The target is ADP-ribosylation factor 1 from Mesangiospermae.

Target sequence: MGIMFTRLFSSLFGNKEARILVLGLDNAGKTTILYRLQMGEVVSTIPTIGFNVETVQYNNIKFQVWDLGGQTSIRPYWRCYFPNTQAIIYVVDSSDTERLVIAKDEFHAILEEEELRGAVVLIFANKQDLPGALDDAAVTEALELHKIKNRQWAIFKTSAIKGEGLFEGLDWLSNTLKSIGG

Starting minibinder: SEEREREKEAKIMAILQKMIANSDAYSDAVEAVLADDGEGVNEETKRARIRPLRRRHQRRQERLNRELLRVLQ

Folding the sequences together gives this model.
């Protein structure tokens, strides 16, 4: 698992700066995914009650985690960090079925942002290791992903704790970004 | 008032900029550890050096998050 993250993206975009946003509700597993890919180990994180932002740089690519947390009054201020965004990774807690409607509404509101138009979308149906987790087909329906228009997207089942599905999703993302960048 | 709202917005932006700057600095420190190819430096050594950096970074971000939440109230 180790540094495979950097190998997937090391040649992407040449020397041009690029941004990949990692979004989703609090406790979806966003920071866990990022630290695991960076360090190759599971990191215990304290659940975010409010808002948080984390940045990880790999070569010319900036991965930026924004923890949505239901803080809608913050959205106008985070938009100034959206320019030059090539992709959105939206992370969903597949076991938290009570908040799927909120996750859906936040997801589609994000896609309406002008600065994010055309960005490739990767959805991680995360926390597949937990009982009651919905599979990718059920998450697709719950998030109404059929409404996505004019951009490439894919969904993958993942468990950040077990490290399952992450490489497959990021491999798809890397290949997709190469194909439109070429 | 509009002046009060602008002060609140300025505080929010200042806190967000600090959180992003802290995360950028943490990322630079981790990248430096990962780039060390010295004799006897393996993956386990790199992870051991990164853990305290991550814990310190997490504490800094938690303090700023609490400050941000107070401003948003």
């Amino acid at each position: 698992m180790g540094i495979m993250f950097t190998r997937l993206f090391s040649s992407l975009f040449g020397n041009k700066e690029a941004r990949i946003l990692v979004l989703g509700l609090d406790n979806a597993g966003k920071t866990t995914i990022l630290y695991r890919l960076q360090m190759g180990e599971v990191v215990s994180t304290i659940p975010t009650i409010g808002f948080n932002v984390e940045t990880v740089q790999y070569n010319n690519i900036k991965f930026q985690v924004w923890d949505l947390g239901g803080q809608t009054s913050i959205r106008p201020y985070w938009r100034c960090y959206f320019p030059n965004t090539q992709a959105i990774i939206y992370v969903v807690d597949s076991s938290d079925t009570e908040r799927l409607v909120i996750a859906k509404d936040e997801f589609h509101a994000i896609l309406e942002e002008e600065e994010l138009r055309g960005a490739v979308v990767l959805i991680f149906a995360n926390k597949q290791d937990l009982p009651g987790a919905l599979d990718d087909a059920a998450v697709t329906e719950a998030l109404e992903l059929h409404k996505i228009k004019n951009r490439q997207w894919a969904i993958f089942k993942t468990s950040a704790i077990k490290g399952e599905g992450l490489f497959e999703g990021l491999d798809w993302l890397s290949n997709t970004l190469k194909s439109i960048g070429g | 008032s509009e002046e009060r709202e602008r002060e609140k917005e300025a505080k929010i932006m200042a806190i967000l900029q600090k959180m992003i700057a802290n995360s950028d600095a943490y990322s630079d420190a981790v990248e430096a550890v990962l780039a060390d190819d010295g004799e006897g430096v393996n993956e386990e050594t790199k992870r051991a050096r990164i853990r305290p950096l991550r814990r310190r970074h997490q504490r800094r971000q938690e303090r700023l998050n609490r400050e941000l939440l107070r401003v948003l109230q």

All structures and binding changes here are computed predictions, not laboratory measurements.

Q: Binder Ser27 hydrogen-bonds to the backbone of target Gln57, and binder Leu72 rests against target Ile74. What is the predicted net effect of changing Ser27 to Gln and Leu72 to Met?

A: A large net loss in predicted binding, so the starting design remains the parent, the base for further changes. The variant cannot be placed reliably. The longer side chains may fit poorly, but neither can be singled out.

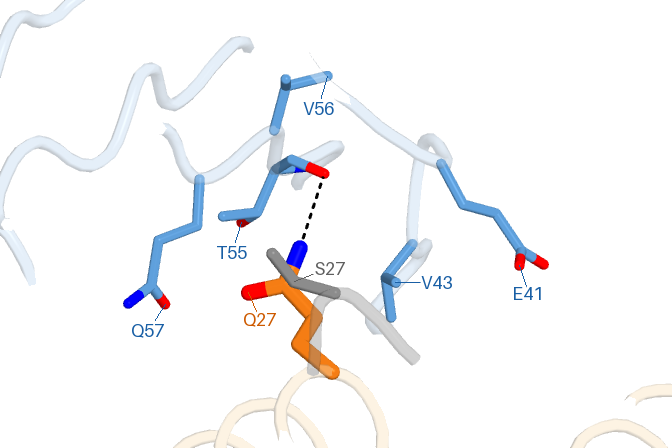
Ser27 to Gln is shown with the old side chain gray, the new one orange, and target Glu41, Val43, Thr55, Val56 and Gln57 blue. The close-ups each come from a single predicted structure, whose polar contacts are dashed; the text counts only contacts that most of the models share.

Q: Binder Asp24 grazes target Thr55 and Lys62, while binder Leu69 contacts target Gln71. Do Asp24 to Asn and Leu69 to Asp leave predicted binding better or worse?

A: Worse, by the prediction, and the parent stays. No dependable pose emerges to explain why. Removing a negative charge near target Lys62 could cost something, as could adding one in place of a leucine.

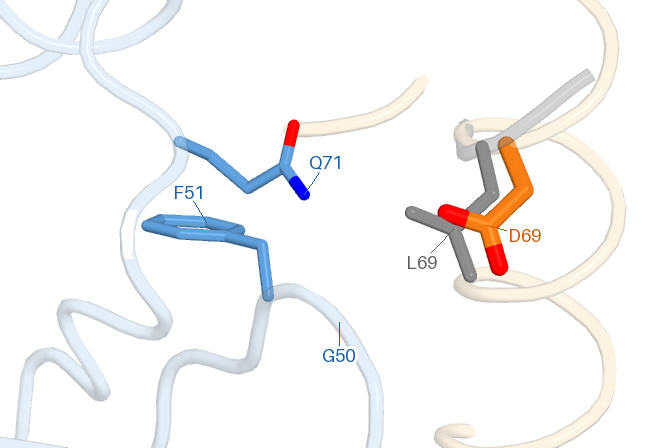
Leu69 to Asp is overlaid on the parent's pose beside target Gly50, Phe51 and Gln71.

Q: Binder His57 hydrogen-bonds to target Glu54, and binder Asn65 to the backbone of target Phe51. Binder Leu69 meets target Gln71, while binder Glu62 has no regular partner. With His57 to Phe, Glu62 to Pro, Asn65 to Gly and Leu69 to Ala, is the binder predicted to become less sticky?

A: Yes, less sticky in the model, so none is kept. The new contacts are uncertain. Proline and glycine both tend to destabilize helices, so the binder's second helix may suffer.

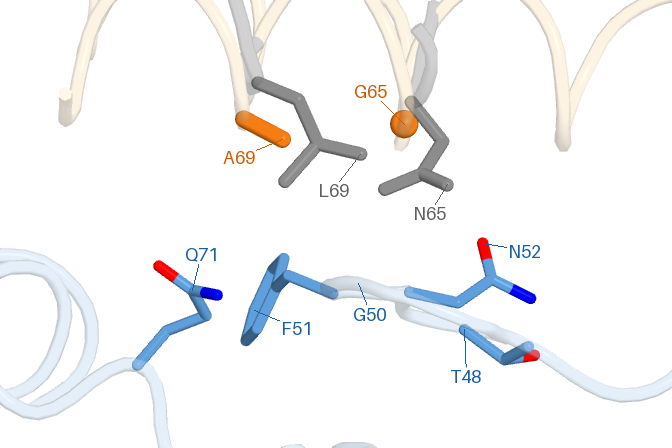
Asn65 to Gly and Leu69 to Ala are overlaid on the parent's pose near target Phe51, Asn52 and Gln71.

Q: In the binder's first helix, Leu16 lies against target Phe51 and Tyr77, and Ser23 hydrogen-bonds to target Glu54 and the Thr55 backbone. Do Leu16 to Ile and Ser23 to Ala leave predicted binding unchanged?

A: No, predicted binding goes up, and this becomes the parent. Ile16 keeps both partners and adds target Trp66 and Tyr81. Ala23 gives up the hydrogen bonds but still touches target Glu54. Isoleucine's branching may suit the aromatic patch, and alanine favors a helix; either could contribute.

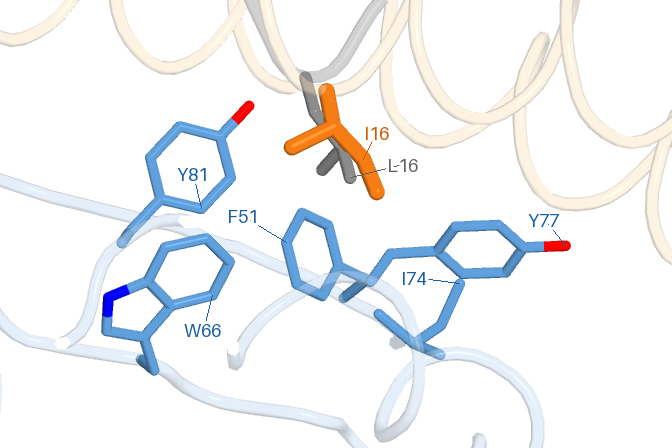
Leu16 to Ile appears among target Phe51, Trp66, Ile74, Tyr77 and Tyr81.

Q: Binder Asp24 now hydrogen-bonds to target Thr55 and forms a salt bridge with target Lys62. Binder Val30, Glu43 and Arg54 touch target Gln38, Met1 and Val43, respectively. What net effect is expected from Asp24 to Gln, Val30 to Thr, Glu43 to Asp and Arg54 to Lys?

A: A net loss in predicted binding; the parent stands. Gln24 and Thr30 hydrogen-bond to target Lys62 and Gln38, respectively, but the salt bridge disappears. Asp43 loses steady contact and Lys54 hardly reaches the target. The lost charge pair and shorter reach may both matter.

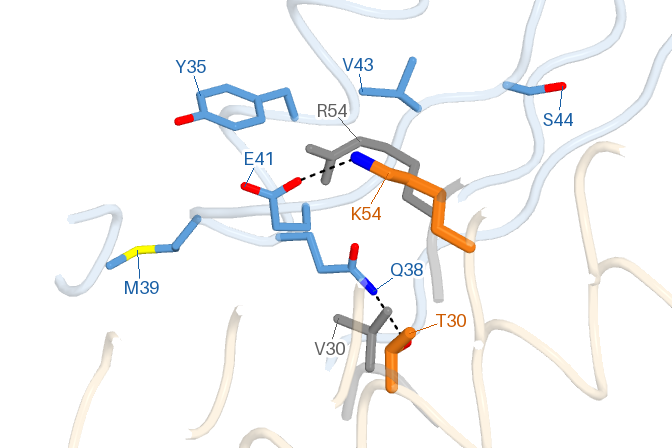
Arg54 to Lys and Val30 to Thr are drawn with target Tyr35, Gln38, Glu41 and Val43.

Q: Binder Gln17 only brushes target Tyr81. Binder Asn65 touches target Gly50 and hydrogen-bonds to the backbone of target Ile49 and Phe51. Do Gln17 to Asp and Asn65 to Arg leave modelled binding better or worse?

A: Better in the model, and both carry forward. Asp17 hydrogen-bonds to target Tyr81. Arg65 lies along target Thr48, Gly50 and Phe51, keeping the Phe51 backbone bond and adding a bond to target Asn52. A carboxylate suits a tyrosine hydroxyl, and arginine's length probably helps it follow the loop, though this step cannot separate their effects.

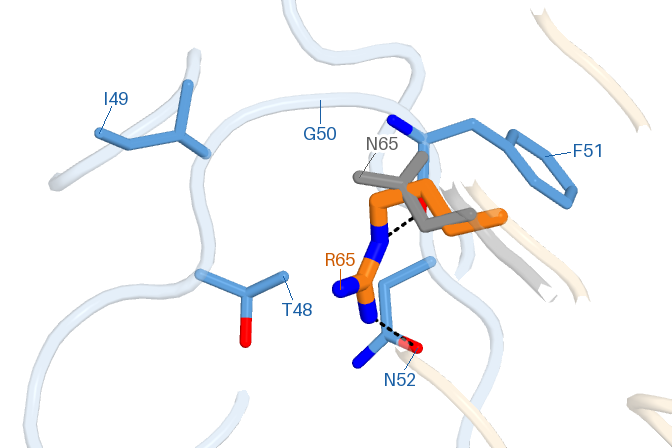
Asn65 to Arg is shown beside target Thr48 through Asn52.

Q: Binder Ser27 hydrogen-bonds to target Gln38 and Gln57, and binder His57 to target Glu54. Binder Ile20 sits against target Val53, Trp66 and Tyr81, and binder Leu69 skims target Gln71. With Ile20 to Val, Ser27 to Gly, His57 to Tyr and Leu69 to Gln, is the binder predicted to become less sticky?

A: No, it is predicted to be stickier, and all four enter the parent. Val20 keeps the same partners, while Gly27 and Gln69 make little contact. Tyr57 rests on target Glu54 and hydrogen-bonds to target Asn52 and the Val53 backbone. Tyrosine's reach along this strand is a plausible but unisolated cause, and the serine's bonds appear dispensable.

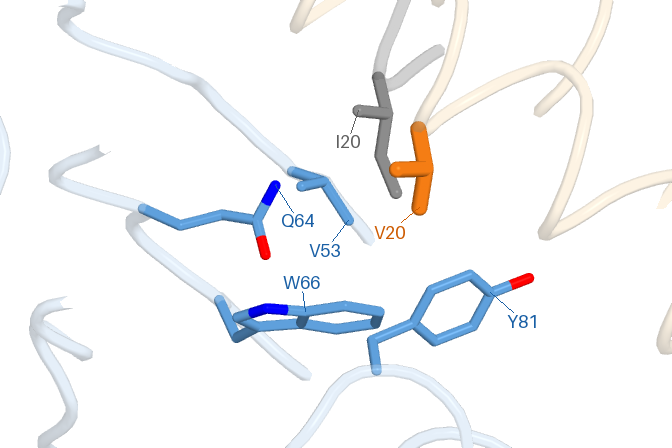
Ile20 to Val appears with target Val53, Gln64, Trp66 and Tyr81.

Q: Binder Asp24 pairs with target Lys62 and hydrogen-bonds to target Thr55 and Gln64. Binder Asp28 grazes target Gln57, binder Glu43 has no steady partner, and binder Leu72 meets target Ile74. Do Asp24 to Ala, Asp28 to Asn, Glu43 to Gln and Leu72 to Glu leave predicted binding unchanged?

A: No, predicted binding falls sharply, and the parent is retained. There is no trustworthy pose, but alanine cannot sustain the aspartate's polar network, and glutamate is probably a poor partner for target Ile74.

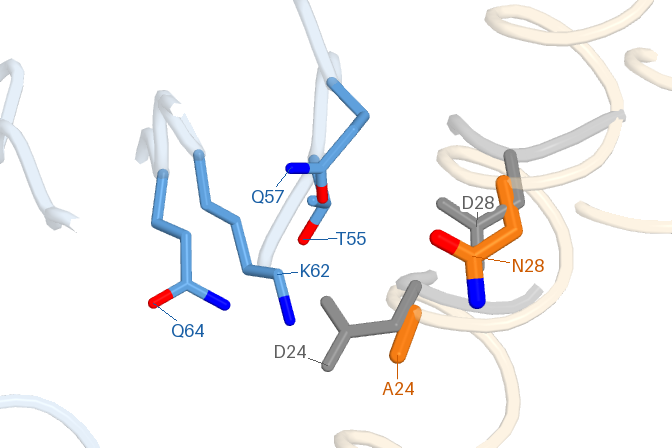
Asp24 to Ala and Asp28 to Asn are drawn near target Thr55, Gln57, Lys62 and Gln64.

Q: Binder Met13 spans target Tyr77, Cys80 and Tyr81, while binder Asp28 scarcely meets target Gln57. What is the computed net effect of Met13 to Leu and Asp28 to Arg?

A: Essentially no net effect on predicted binding, so the parent stays. Leu13 touches only target Tyr77, and Arg28 remains peripheral. Methionine's extra contacts may be worth little, unless the two changes offset each other.

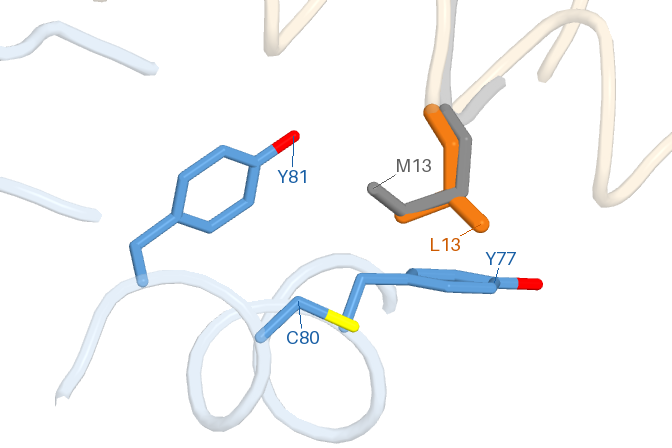
Met13 to Leu is shown with target Tyr77, Cys80 and Tyr81.

Q: Binder Ala23 nestles against target Val53 and Glu54, and binder Asp24 engages target Thr55, Lys62 and Gln64. Do Ala23 to Met and Asp24 to Ser leave predicted binding better or worse?

A: Far worse, as modelled, and neither is kept. The variant has no reliable placement. Methionine may be too bulky where the helix meets the target strand, and serine cannot form the salt bridge.

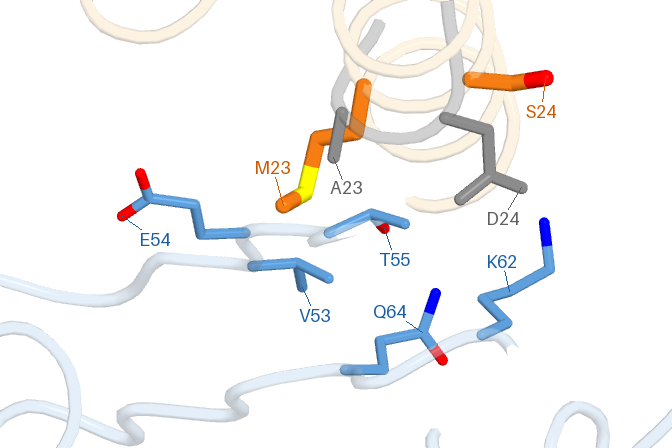
Ala23 to Met and Asp24 to Ser are overlaid on the parent's pose near target Val53, Glu54, Thr55, Lys62 and Gln64.

Q: Binder Asp24 has those same three partners, and binder Asp28 lightly touches target Gln57. With Asp24 to Ser and Asp28 to Met, is the binder expected to become less sticky?

A: Yes, it is predicted to be less sticky; the parent holds. Ser24 keeps only a hydrogen bond to target Lys62, and Met28 adds little contact. The reduced polar network may contribute to the loss. The previous step shares Ser24 and fares worse, which suggests that Met23 carries its own cost.

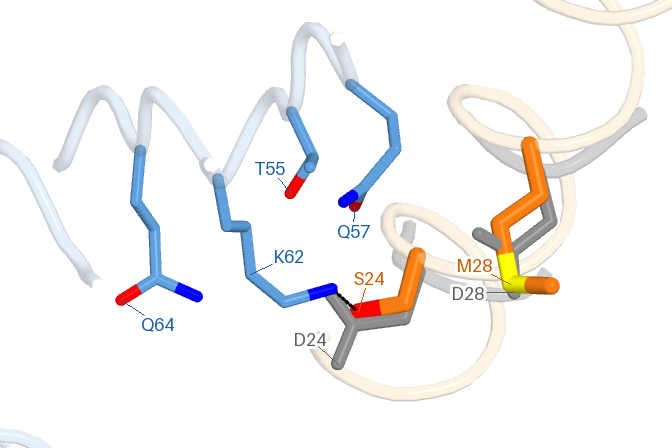
Asp24 to Ser and Asp28 to Met appear beside target Thr55, Gln57, Lys62 and Gln64.

Q: Binder Leu34 contacts target Met1 and Gln38, and binder Tyr57 runs along target Asn52, Val53 and Glu54. Do Leu34 to Lys and Tyr57 to Lys leave computed binding unchanged?

A: No, computed binding goes down, and both are dropped. Lys34 touches target Met39 and bonds to the backbone of target Gln38. Lys57 hydrogen-bonds to target Tyr35 and forms a salt bridge with target Glu54. These gains apparently fail to replace the tyrosine's strand contacts or the leucine's packing.

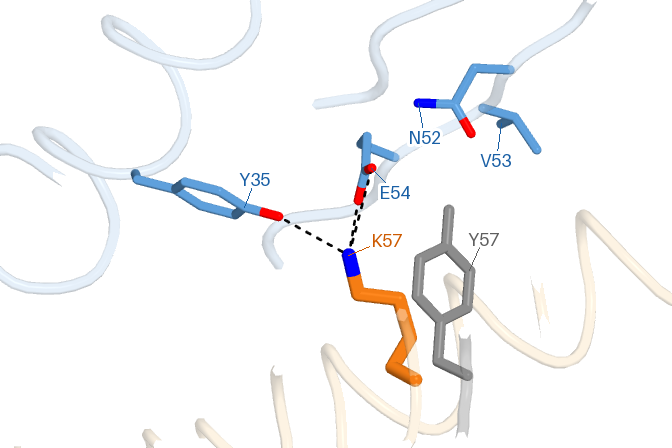
Tyr57 to Lys is drawn with target Tyr35, Asn52, Val53 and Glu54.

Q: Binder Ala23 sits against target Val53 and Glu54, and binder Leu68, in the second helix, touches target Phe51 and Ile74. What net effect is predicted for Ala23 to Phe and Leu68 to Pro?

A: A large net loss in predicted binding, so the parent remains. The variant's contacts cannot be read with confidence. Phenylalanine may crowd the target strand, while proline probably distorts the helix and gives up the leucine's hydrophobic packing. Either could be responsible.

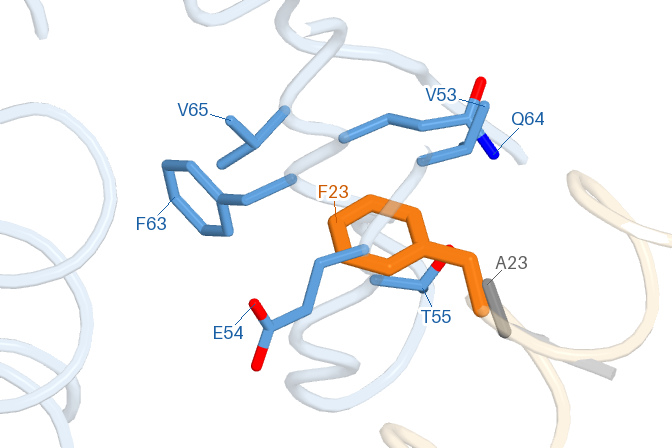
Ala23 to Phe is overlaid on the parent's pose near target Val53 through Thr55 and Phe63 through Val65.

Q: Binder Glu31 lies against target Gln57 and Tyr58 and bonds to the backbone of target Asn59. Binder Tyr57 and Gln61 both hydrogen-bond to target Asn52 and Val53, while binder Glu43 lacks a lasting contact. Do Glu31 to Asn, Glu43 to Asp, Tyr57 to Lys and Gln61 to Asn leave predicted binding better or worse?

A: Much worse in the prediction, leaving the parent in place. Asn31 retains only target Gln57, Asp43 and Asn61 hardly touch the target, and Lys57 again turns to target Tyr35 and Glu54. Losing the strand bonds from both binder positions 57 and 61 may be especially costly.

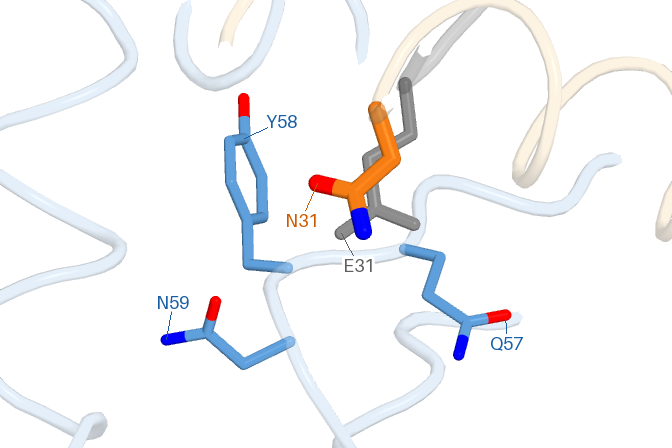
Glu31 to Asn is shown beside target Gln57, Tyr58 and Asn59.

Q: Binder Asp28 brushes target Gln57, and binder Glu31 engages target Gln57, Tyr58 and Asn59. With Asp28 to Leu and Glu31 to Ile, is the binder expected to become less sticky?

A: Yes, less sticky as computed, and neither change is kept. Leu28 settles against target Gln57, and Ile31 still touches target Gln57 and Tyr58, but the bond to the target Asn59 backbone is gone. Hydrophobic side chains may be a poor trade at this polar edge.

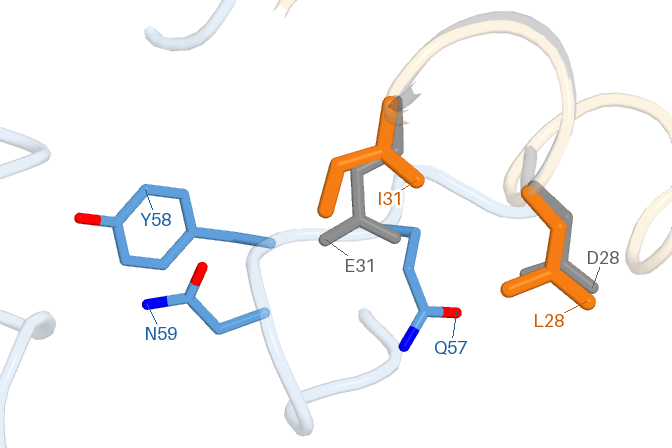
Glu31 to Ile and Asp28 to Leu appear with target Gln57, Tyr58 and Asn59.

The best design carries Ile16, Asp17, Val20, Ala23, Gly27, Tyr57, Arg65 and Gln69. Its interface is modelled with confidence, and it is predicted to bind far better than the start.

Final sequence: SEEREREKEAKIMAIIDKMVANADAYGDAVEAVLADDGEGVNEETKRARIRPLRRRYQRRQERLRRELQRVLQ

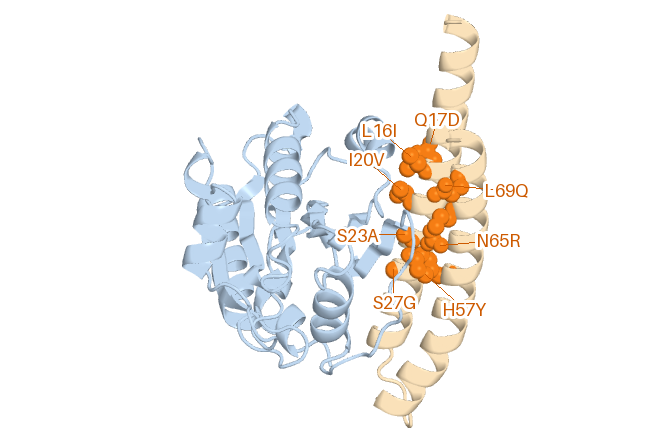
The final complex shows the target pale blue, the binder pale orange and the changed side chains as orange spheres.

The predictions favor hydrophobic side chains at binder positions 13, 16, 20, 68 and 72, covering target Phe51, Val53, Trp66, Ile74, Tyr77 and Tyr81, with small residues at binder 23 and 27. Around that core they favor binder Asp17 by target Tyr81, binder Asp24 by target Lys62, and binder Glu31 by target Asn59. Binder Tyr57, Gln61 and Arg65 supply long hydrogen-bonding side chains along target Phe51 through Val53. Although every change comes in combination, the predictions argue against bulk at binder 23, losing the charge at 24, lysine at 57, an acid at 72, and proline within the second helix.